# Binding the strands and loops of FliW

The bacterial flagellar assembly factor FliW poses a mixed chemical problem: aromatic and aliphatic side chains lie among exposed backbone groups and charged loops. A binder has to cover the greasy surface while accommodating its polar surroundings.

Target sequence: MEVQTSRFGTVQIEDDRVLVFPKGLLGFQQSTRYCLLRPNDDACFYWLQSLDDPDLAFVITDPHVFVPDYQVPVRSEQMEDLRLERLEDAQVFVIVNKVGEALTGNLQGPLVVNTIAKVGEQFVLAEKRWTTRHELMRLGEAARASA

The starting design is a 74-residue minibinder with an extended N-terminal arm and three helices: MRRVAVFIDEDSEQYKRVLERLARRYRRRLARRRGRPSSEERILAELLSRYGSMSKRAREIFLVLMHFFLNDFF

Predicted complex (target, then binder):
């Protein structure tokens, strides 16, 4: 199928690459169908691209790359909502934002994706140590590391 | 992760055109900027000066920064 994106043009994807967030994302509940675009095999940043709005995409990452002790508890009813049979089938992402000269991750609101059923949900974690603007990297450091 | 990801860096002319289009939009915004460039703008200018020789990692960071830079105009 073809997906229209303002950032990457028209992208061809297989139907099994469509991710469904039945409840949407916080502030974007009307957009429920996404695909996950990765610019190369080694990239740690991805685009969660809406299938319905070419201009709507989120930069996301695996938080464990930056915060090794990060944990997302999954309750039984959440496993049912995600159709998860095994926790190892789940993948966790966090939304990345730019705040000043830093890239931040929303550790309080992770995205949890069942990689088999292709269903995702944004959680809201109760643990106070997980903040919405956790610094992942400084932009100067990112640019120099990329050189 | 391979079960859910779509790779867009498959050596496509489309991807190269996307990068060129984004670089052109960035240069236009920079030309309209008043005052001294921010540190973010200096980082982007440095990455663009190496556009033809960007590593995979540099291109990834460039796309991330362009995402946020252009969202101010979407």
């Amino acid at each position: 199928m073809e997906v229209q994106t303002s950032r990457f043009g028209t992208v061809q994807i297989e139907d099994d690459r469509v991710l469904v967030f039945p409840k949407g994302l916080l502030g974007f509940q009307q957009s429920t169908r996404y695909c996950l675009l990765r610019p190369n095999d080694d990239a740690c940043f991805y685009w969660l691209q809406s299938l319905d709005d070419p201009d709507l995409a989120f930069v996301i990452t695996d938080p464990h790359v930056f915060v090794p002790d990060y944990q997302v508890p999954v309750r039984s009813e959440q496993m049912e909502d995600l159709r998860l049979e095994r926790l190892e089938d789940a993948q966790v992402f966090v939304i990345v934002n730019k705040v000043g000269e830093a890239l931040t991750g929303n550790l309080q609101g992770p995205l949890v994706v069942n990689t088999i059923a292709k269903v995702g949900e944004q959680f809201v974690l109760a643990e106070k140590r997980w903040t919405t603007r956790h610094e992942l990297m400084r932009l100067g450091e990112a640019a120099r590391a990329s050189a | 992760m391979r079960r859910v990801a779509v790779f867009i860096d498959e050596d496509s002319e489309q991807y190269k055109r996307v990068l060129e289009r984004l670089a052109r939009r960035y240069r236009r915004r920079l030309a309209r900027r008043r005052g001294r460039p921010s540190s973010e703008e200096r980082i982007l200018a440095e990455l663009l000066s190496r556009y033809g020789s960007m590593s995979k990692r540099a291109r990834e960071i460039f796309l991330v920064l362009m995402h946020f830079f252009l969202n101010d105009f979407f």

All structures and binding effects here are computed, not measured. Each mutant is compared with the working design, the best one so far, and substitutions always refer to the binder.

## Helix 3, helix 1 and the arm

Consider V64S. It is predicted to hurt binding badly. The helix 3 valine packs against target F45, W47 and L103, whereas the serine mutant has no reliable modelled placement. A small hydroxyl is probably a poor match for this nonpolar patch.

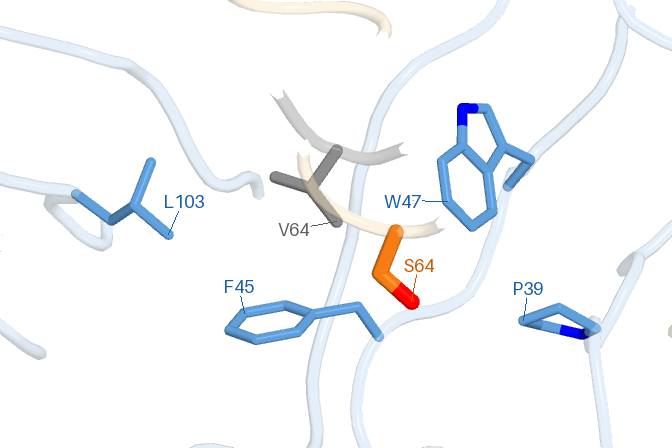
V64S, laid onto the earlier pose, by target P39, F45, W47 and L103, with the old side chain gray, the new orange and target residues blue. Only one of the repeated predictions is pictured each time, with dashes for its possible hydrogen bonds; the discussion ignores those that don't recur across predictions.

Following Q14N, the complex shows essentially unchanged predicted binding. The shorter amide on helix 1 still hydrogen-bonds to the backbone of target T10. Glutamine stays.

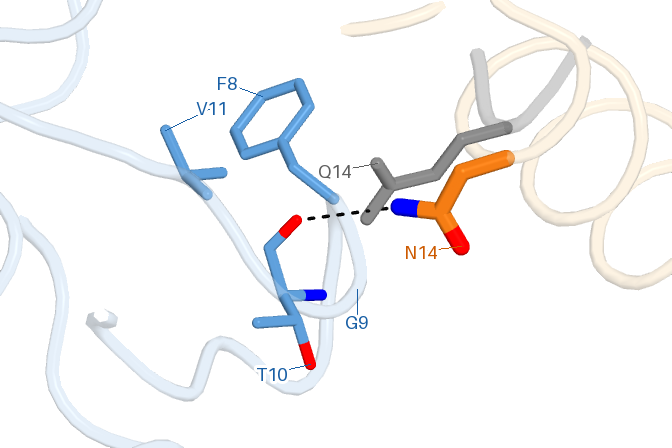
Q14N beside target F8, G9, T10 and V11.

For the binder carrying I8R, association is predicted to be less favorable. Isoleucine packs on target F8, L37 and P39 and pairs its backbone with target R38. Arginine keeps only glancing contact, and the arm's tip loses hydrogen bonds too, suggesting that this hydrophobic residue helps seat the arm.

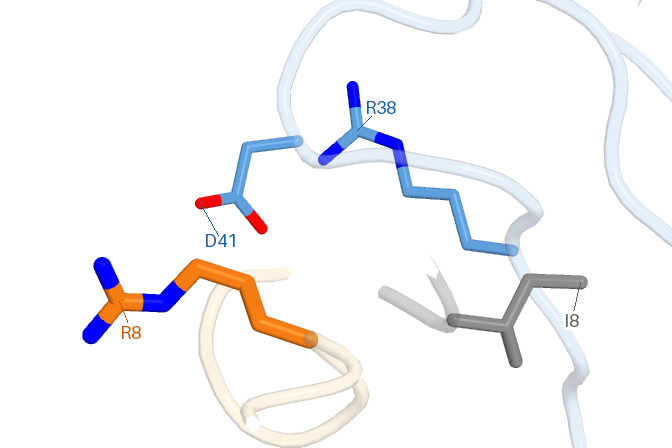
I8R near target R38 and D41, with the old binder laid onto the new pose.

With H67Y, the binder is expected to engage FliW less readily. Tyrosine trades the histidine's hydrogen bonds with target R7 and W47 for one to the backbone of target A57. Binder V64 also loses contact with target W47, so the larger ring may crowd its neighbor.

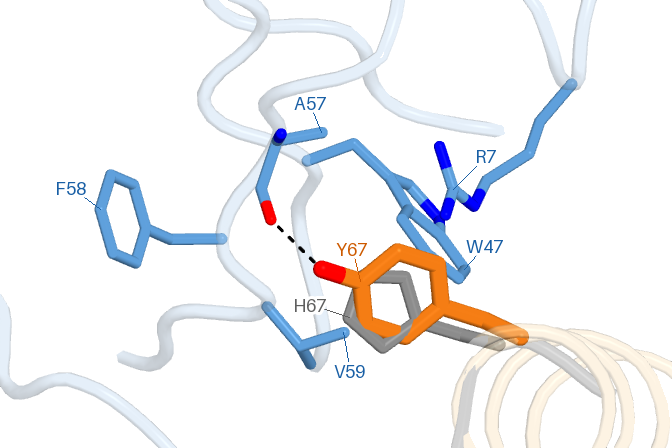
H67Y among target R7, W47, A57, F58 and V59.

## The arm and the polar rim

Relative to the working design, A5I+S39R+E60A greatly strengthens the predicted association. In the arm, I5 packs on target R38 and Y46 and makes a backbone hydrogen bond to target R17. On helix 2, R39 turns a hydrogen bond with target E101 into a salt bridge.

On helix 3, A60 gives up the glutamate's hydrogen bonds to the backbone of target C44 and F45 but still touches target A43. Removing a charge near target D41 and D42 may help, though no substitution can be credited alone. This mutant becomes the working design.

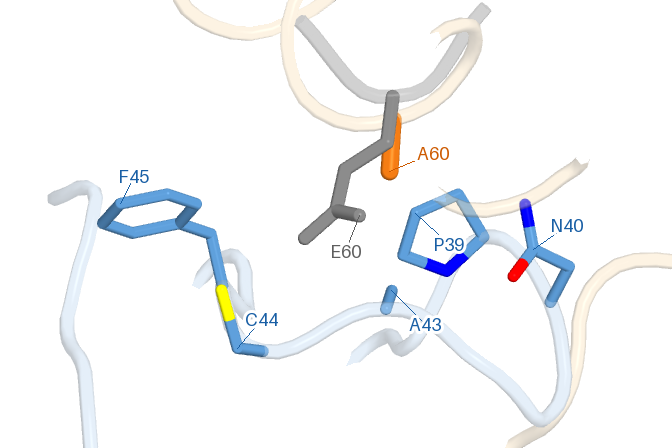
E60A beside target P39, N40, A43, C44 and F45.

Adding R2A should make little difference to predicted binding. Arginine and alanine both merely brush target R17, leaving little to lose. The arginine is retained.

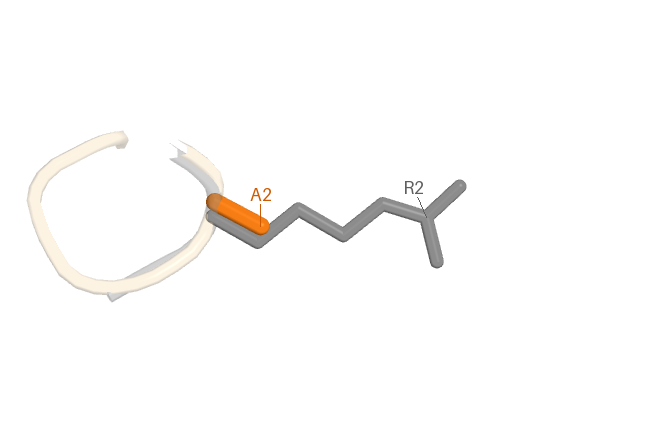
R2A, with no target residue close enough to draw.

Take M1S+L47Y+K56N. It is predicted to hurt binding. S1 replaces methionine's packing on target Y46, Q91 and F93 with a backbone hydrogen bond to target Q91, while Y47 only skims the target's last helix. N56 gains a hydrogen bond to target D42 but forfeits the salt bridge to target D41. The new polar contacts apparently do not repay the losses.

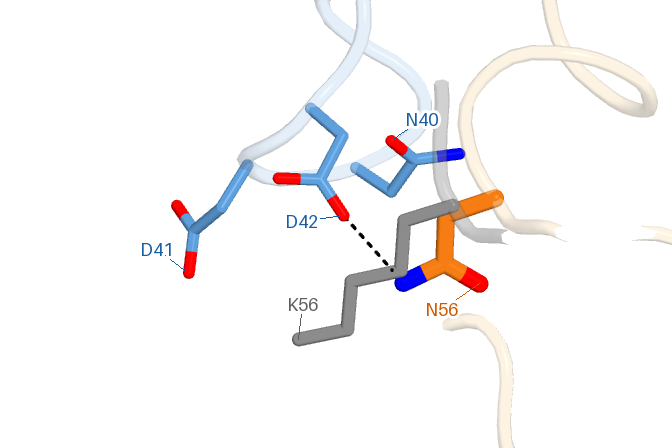
K56N beside target N40, D41 and D42.

Following Q14I+A58L+N71D, the modelled complex shows severely impaired binding. In the working design, Q14 hydrogen-bonds to the backbone of both target F8 and T10, which an isoleucine side chain cannot do. D71 loses asparagine's hydrogen bond to target R7, and L58 touches target S146 as alanine does. Either polar loss could contribute.

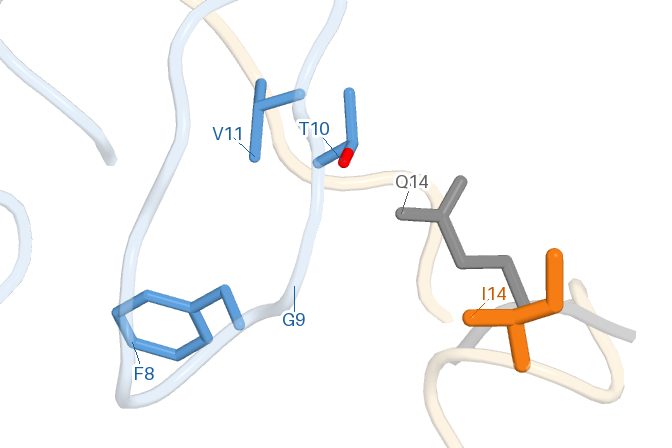
Q14I beside target F8, G9, T10 and V11.

## The hydrophobic face and its edges

For the binder carrying K56L+V64I+F68L, association is strongly disfavored in the prediction. L56 loses its hold on the target's N40–D42 loop, I64 no longer reaches target L103, and L68 lacks the ring's contacts with target N97 and K98. Shape may matter as well as hydrophobicity, but the lost lysine clouds that reading.

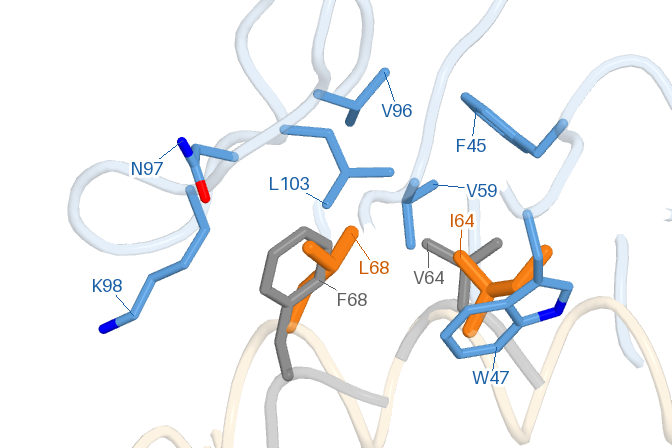
F68L and V64I among target F45, W47, V59, V96, N97, K98 and L103.

With E10H+E40Q+A60I, the binder is expected to bind far less readily. H10 shifts its hydrogen bond from target N40 to the backbone of target P39. Q40 exchanges a salt bridge with target K98 for a hydrogen bond to target E101, and I60 adds packing on target P39. The lost charge pair is a plausible cause, though it is not isolated here.

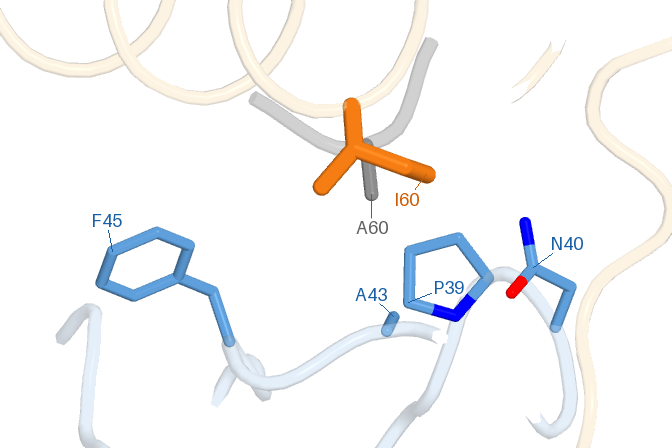
A60I beside target P39, N40, A43 and F45.

Relative to the working design, V4E+I5A+R39E sharply weakens the predicted association. E4 loses valine's packing on target L19, and A5 lacks the backbone hydrogen bond to target R17. E39 faces target E101 with a like charge in place of a salt bridge. A looser arm and repulsion probably both count.

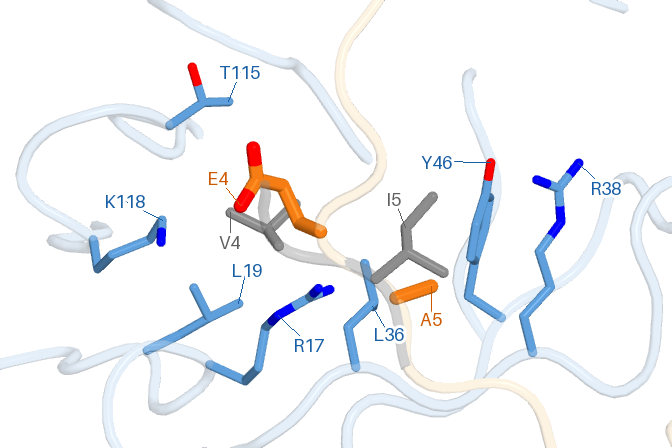
V4E and I5A among target R17, L19, L36, R38, Y46, T115 and K118.

Adding E10K+Q14R+R39E should make binding weaker in the model. K10 lets go of target N40, R14 loses the hydrogen bonds to the backbone of target F8 and T10, and E39 again cannot pair with target E101. Each removes a polar link, so the blame cannot be divided.

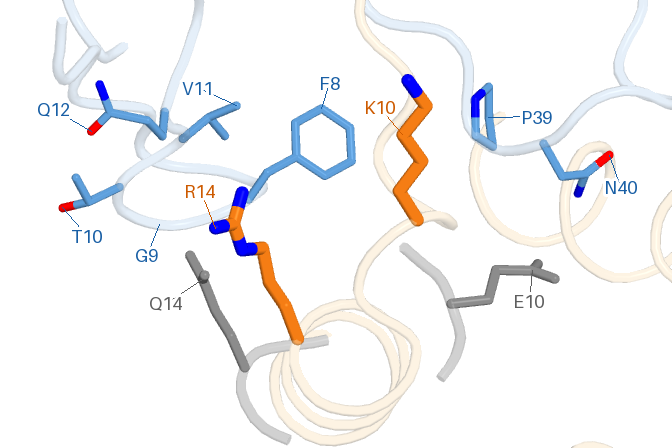
Q14R and E10K near target F8 through Q12, P39 and N40.

## Helix 1 and the periphery

Consider Q14N again, now in the design carrying A5I+S39R+E60A. It is predicted to hurt binding. Asparagine keeps the hydrogen bond to target T10 but misses the backbone of target F8. The earlier neutral result may reflect that the starting design has no such bond to lose.

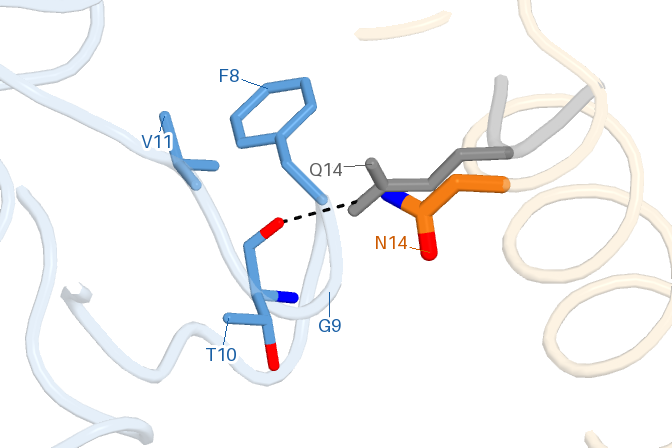
Q14N in the later background, beside target F8, G9, T10 and V11.

Following R57E, the complex shows impaired predicted binding. Both side chains only graze target D42, so direct contacts explain little. Placing another negative charge by this acidic loop may be unfavorable.

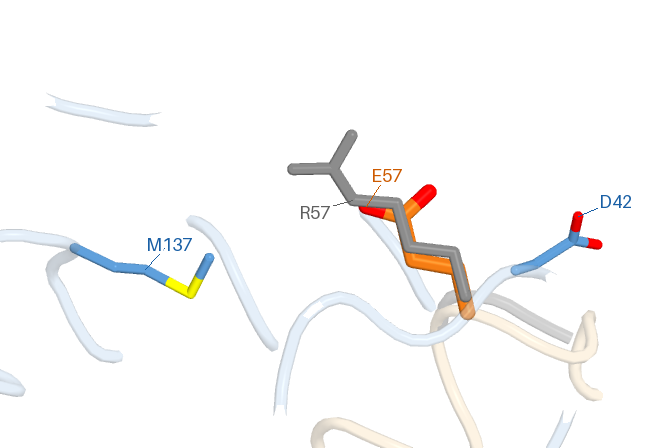
R57E near target D42 and M137.

For the binder carrying R50W, predicted association is heavily disfavored. The helix 2 arginine just brushes target S146 and A147, and tryptophan finds no stable contact. Binder I5, Q14 and I43 lose contacts elsewhere, perhaps through a shifted pose, but the local contacts do not explain so large an effect.

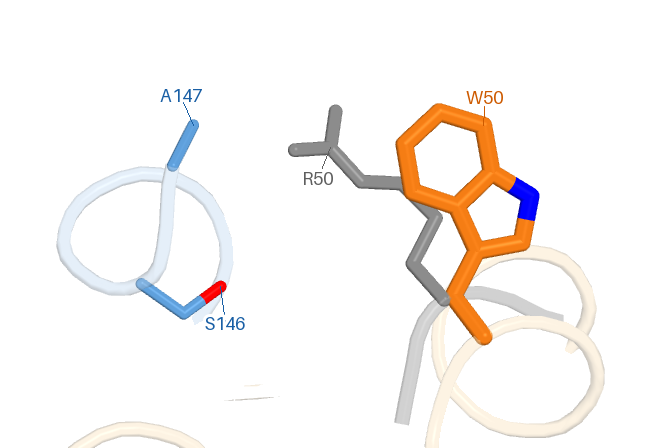
R50W near target S146 and A147.

## The arm and helix 2

With F7Y, the binder is expected to bind more readily. The ring still packs on target R38, N40 and D41, and tyrosine adds a hydrogen bond to target R38. A hydroxyl-bearing ring plausibly suits this polar ledge. Binder H67 loses its hydrogen bonds to target R7 and W47, so those appear dispensable. F7Y joins the working design.

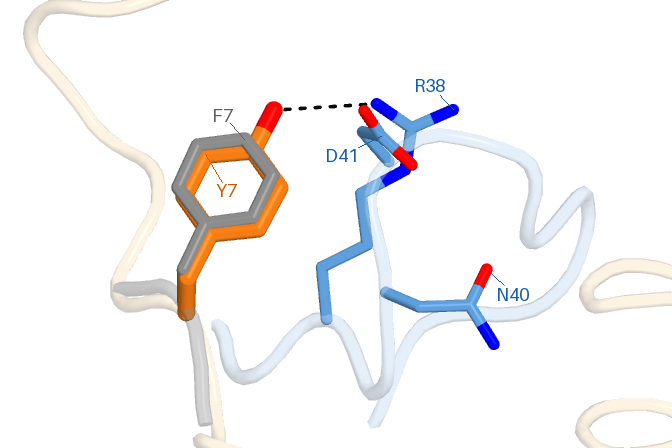
F7Y beside target R38, N40 and D41.

Relative to the working design, V6L+Y7D+H67Q weakens the predicted association. L6 keeps its backbone pairing with target L36 and R38 but loses packing on target R17, while Q67 hydrogen-bonds to target W47. D7 forms a salt bridge with target R38 yet gives up all the ring's packing, which may be the costlier side of the trade.

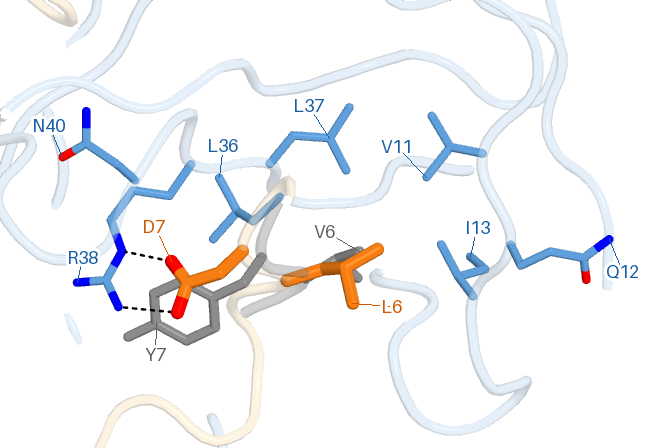
V6L and Y7D near target V11, Q12, I13, L36, L37, R38 and N40.

Adding E40T should make modelled binding much weaker. Threonine still touches target L139 but cannot form the salt bridge with target K98, and neighboring binder R39 loses its bridge to target E101. As with the mutant containing E40Q, this points to a need for the negative charge.

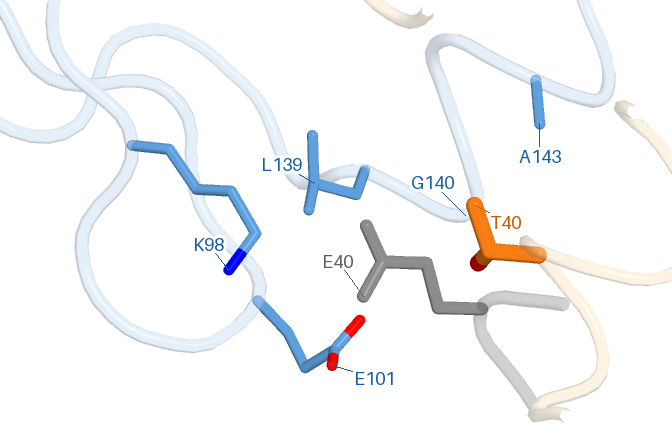
E40T near target K98, E101, L139, G140 and A143.

## What FliW asks of a binder

The best design carries A5I+F7Y+S39R+E60A and is predicted, with a confidently modelled interface, to bind far better than the start: MRRVIVYIDEDSEQYKRVLERLARRYRRRLARRRGRPSREERILAELLSRYGSMSKRARAIFLVLMHFFLNDFF

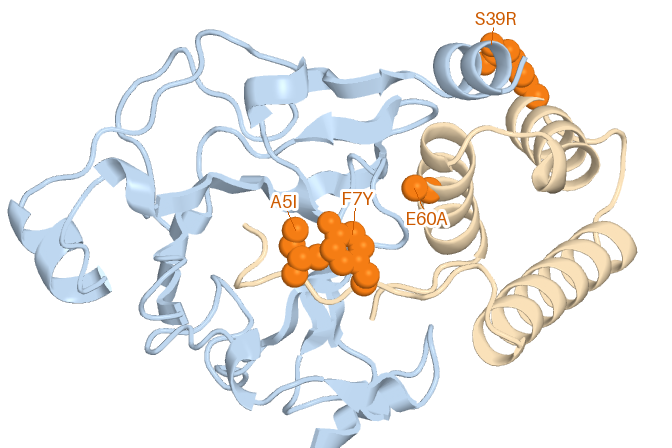
The final complex, with the target pale blue, the binder pale orange and side chains that differ from the start as orange spheres.

The predictions favor an arm that pairs its backbone with target L36 and R38, anchored by isoleucine at binder position 8, with tyrosine at 7 against target R38. On helix 3, they favor nonpolar V64 on target F45, W47 and L103. Binder F68, I5 and A60 also belong to the preferred set, although they are only tested in combinations.

Around this core, the predictions favor glutamate at binder position 40 for target K98 and glutamine at 14 for the backbone of target F8 and T10. Less certainly, they favor arginine at 39 for target E101 and lysine at 56 for target D41. Binder position 2 tolerates alanine.

They disfavor serine at binder position 64, arginine at 8, tyrosine at 67, an acid at 57, tryptophan at 50 and loss of the charge at 40. A residue that hardly touches FliW is therefore not necessarily free to change.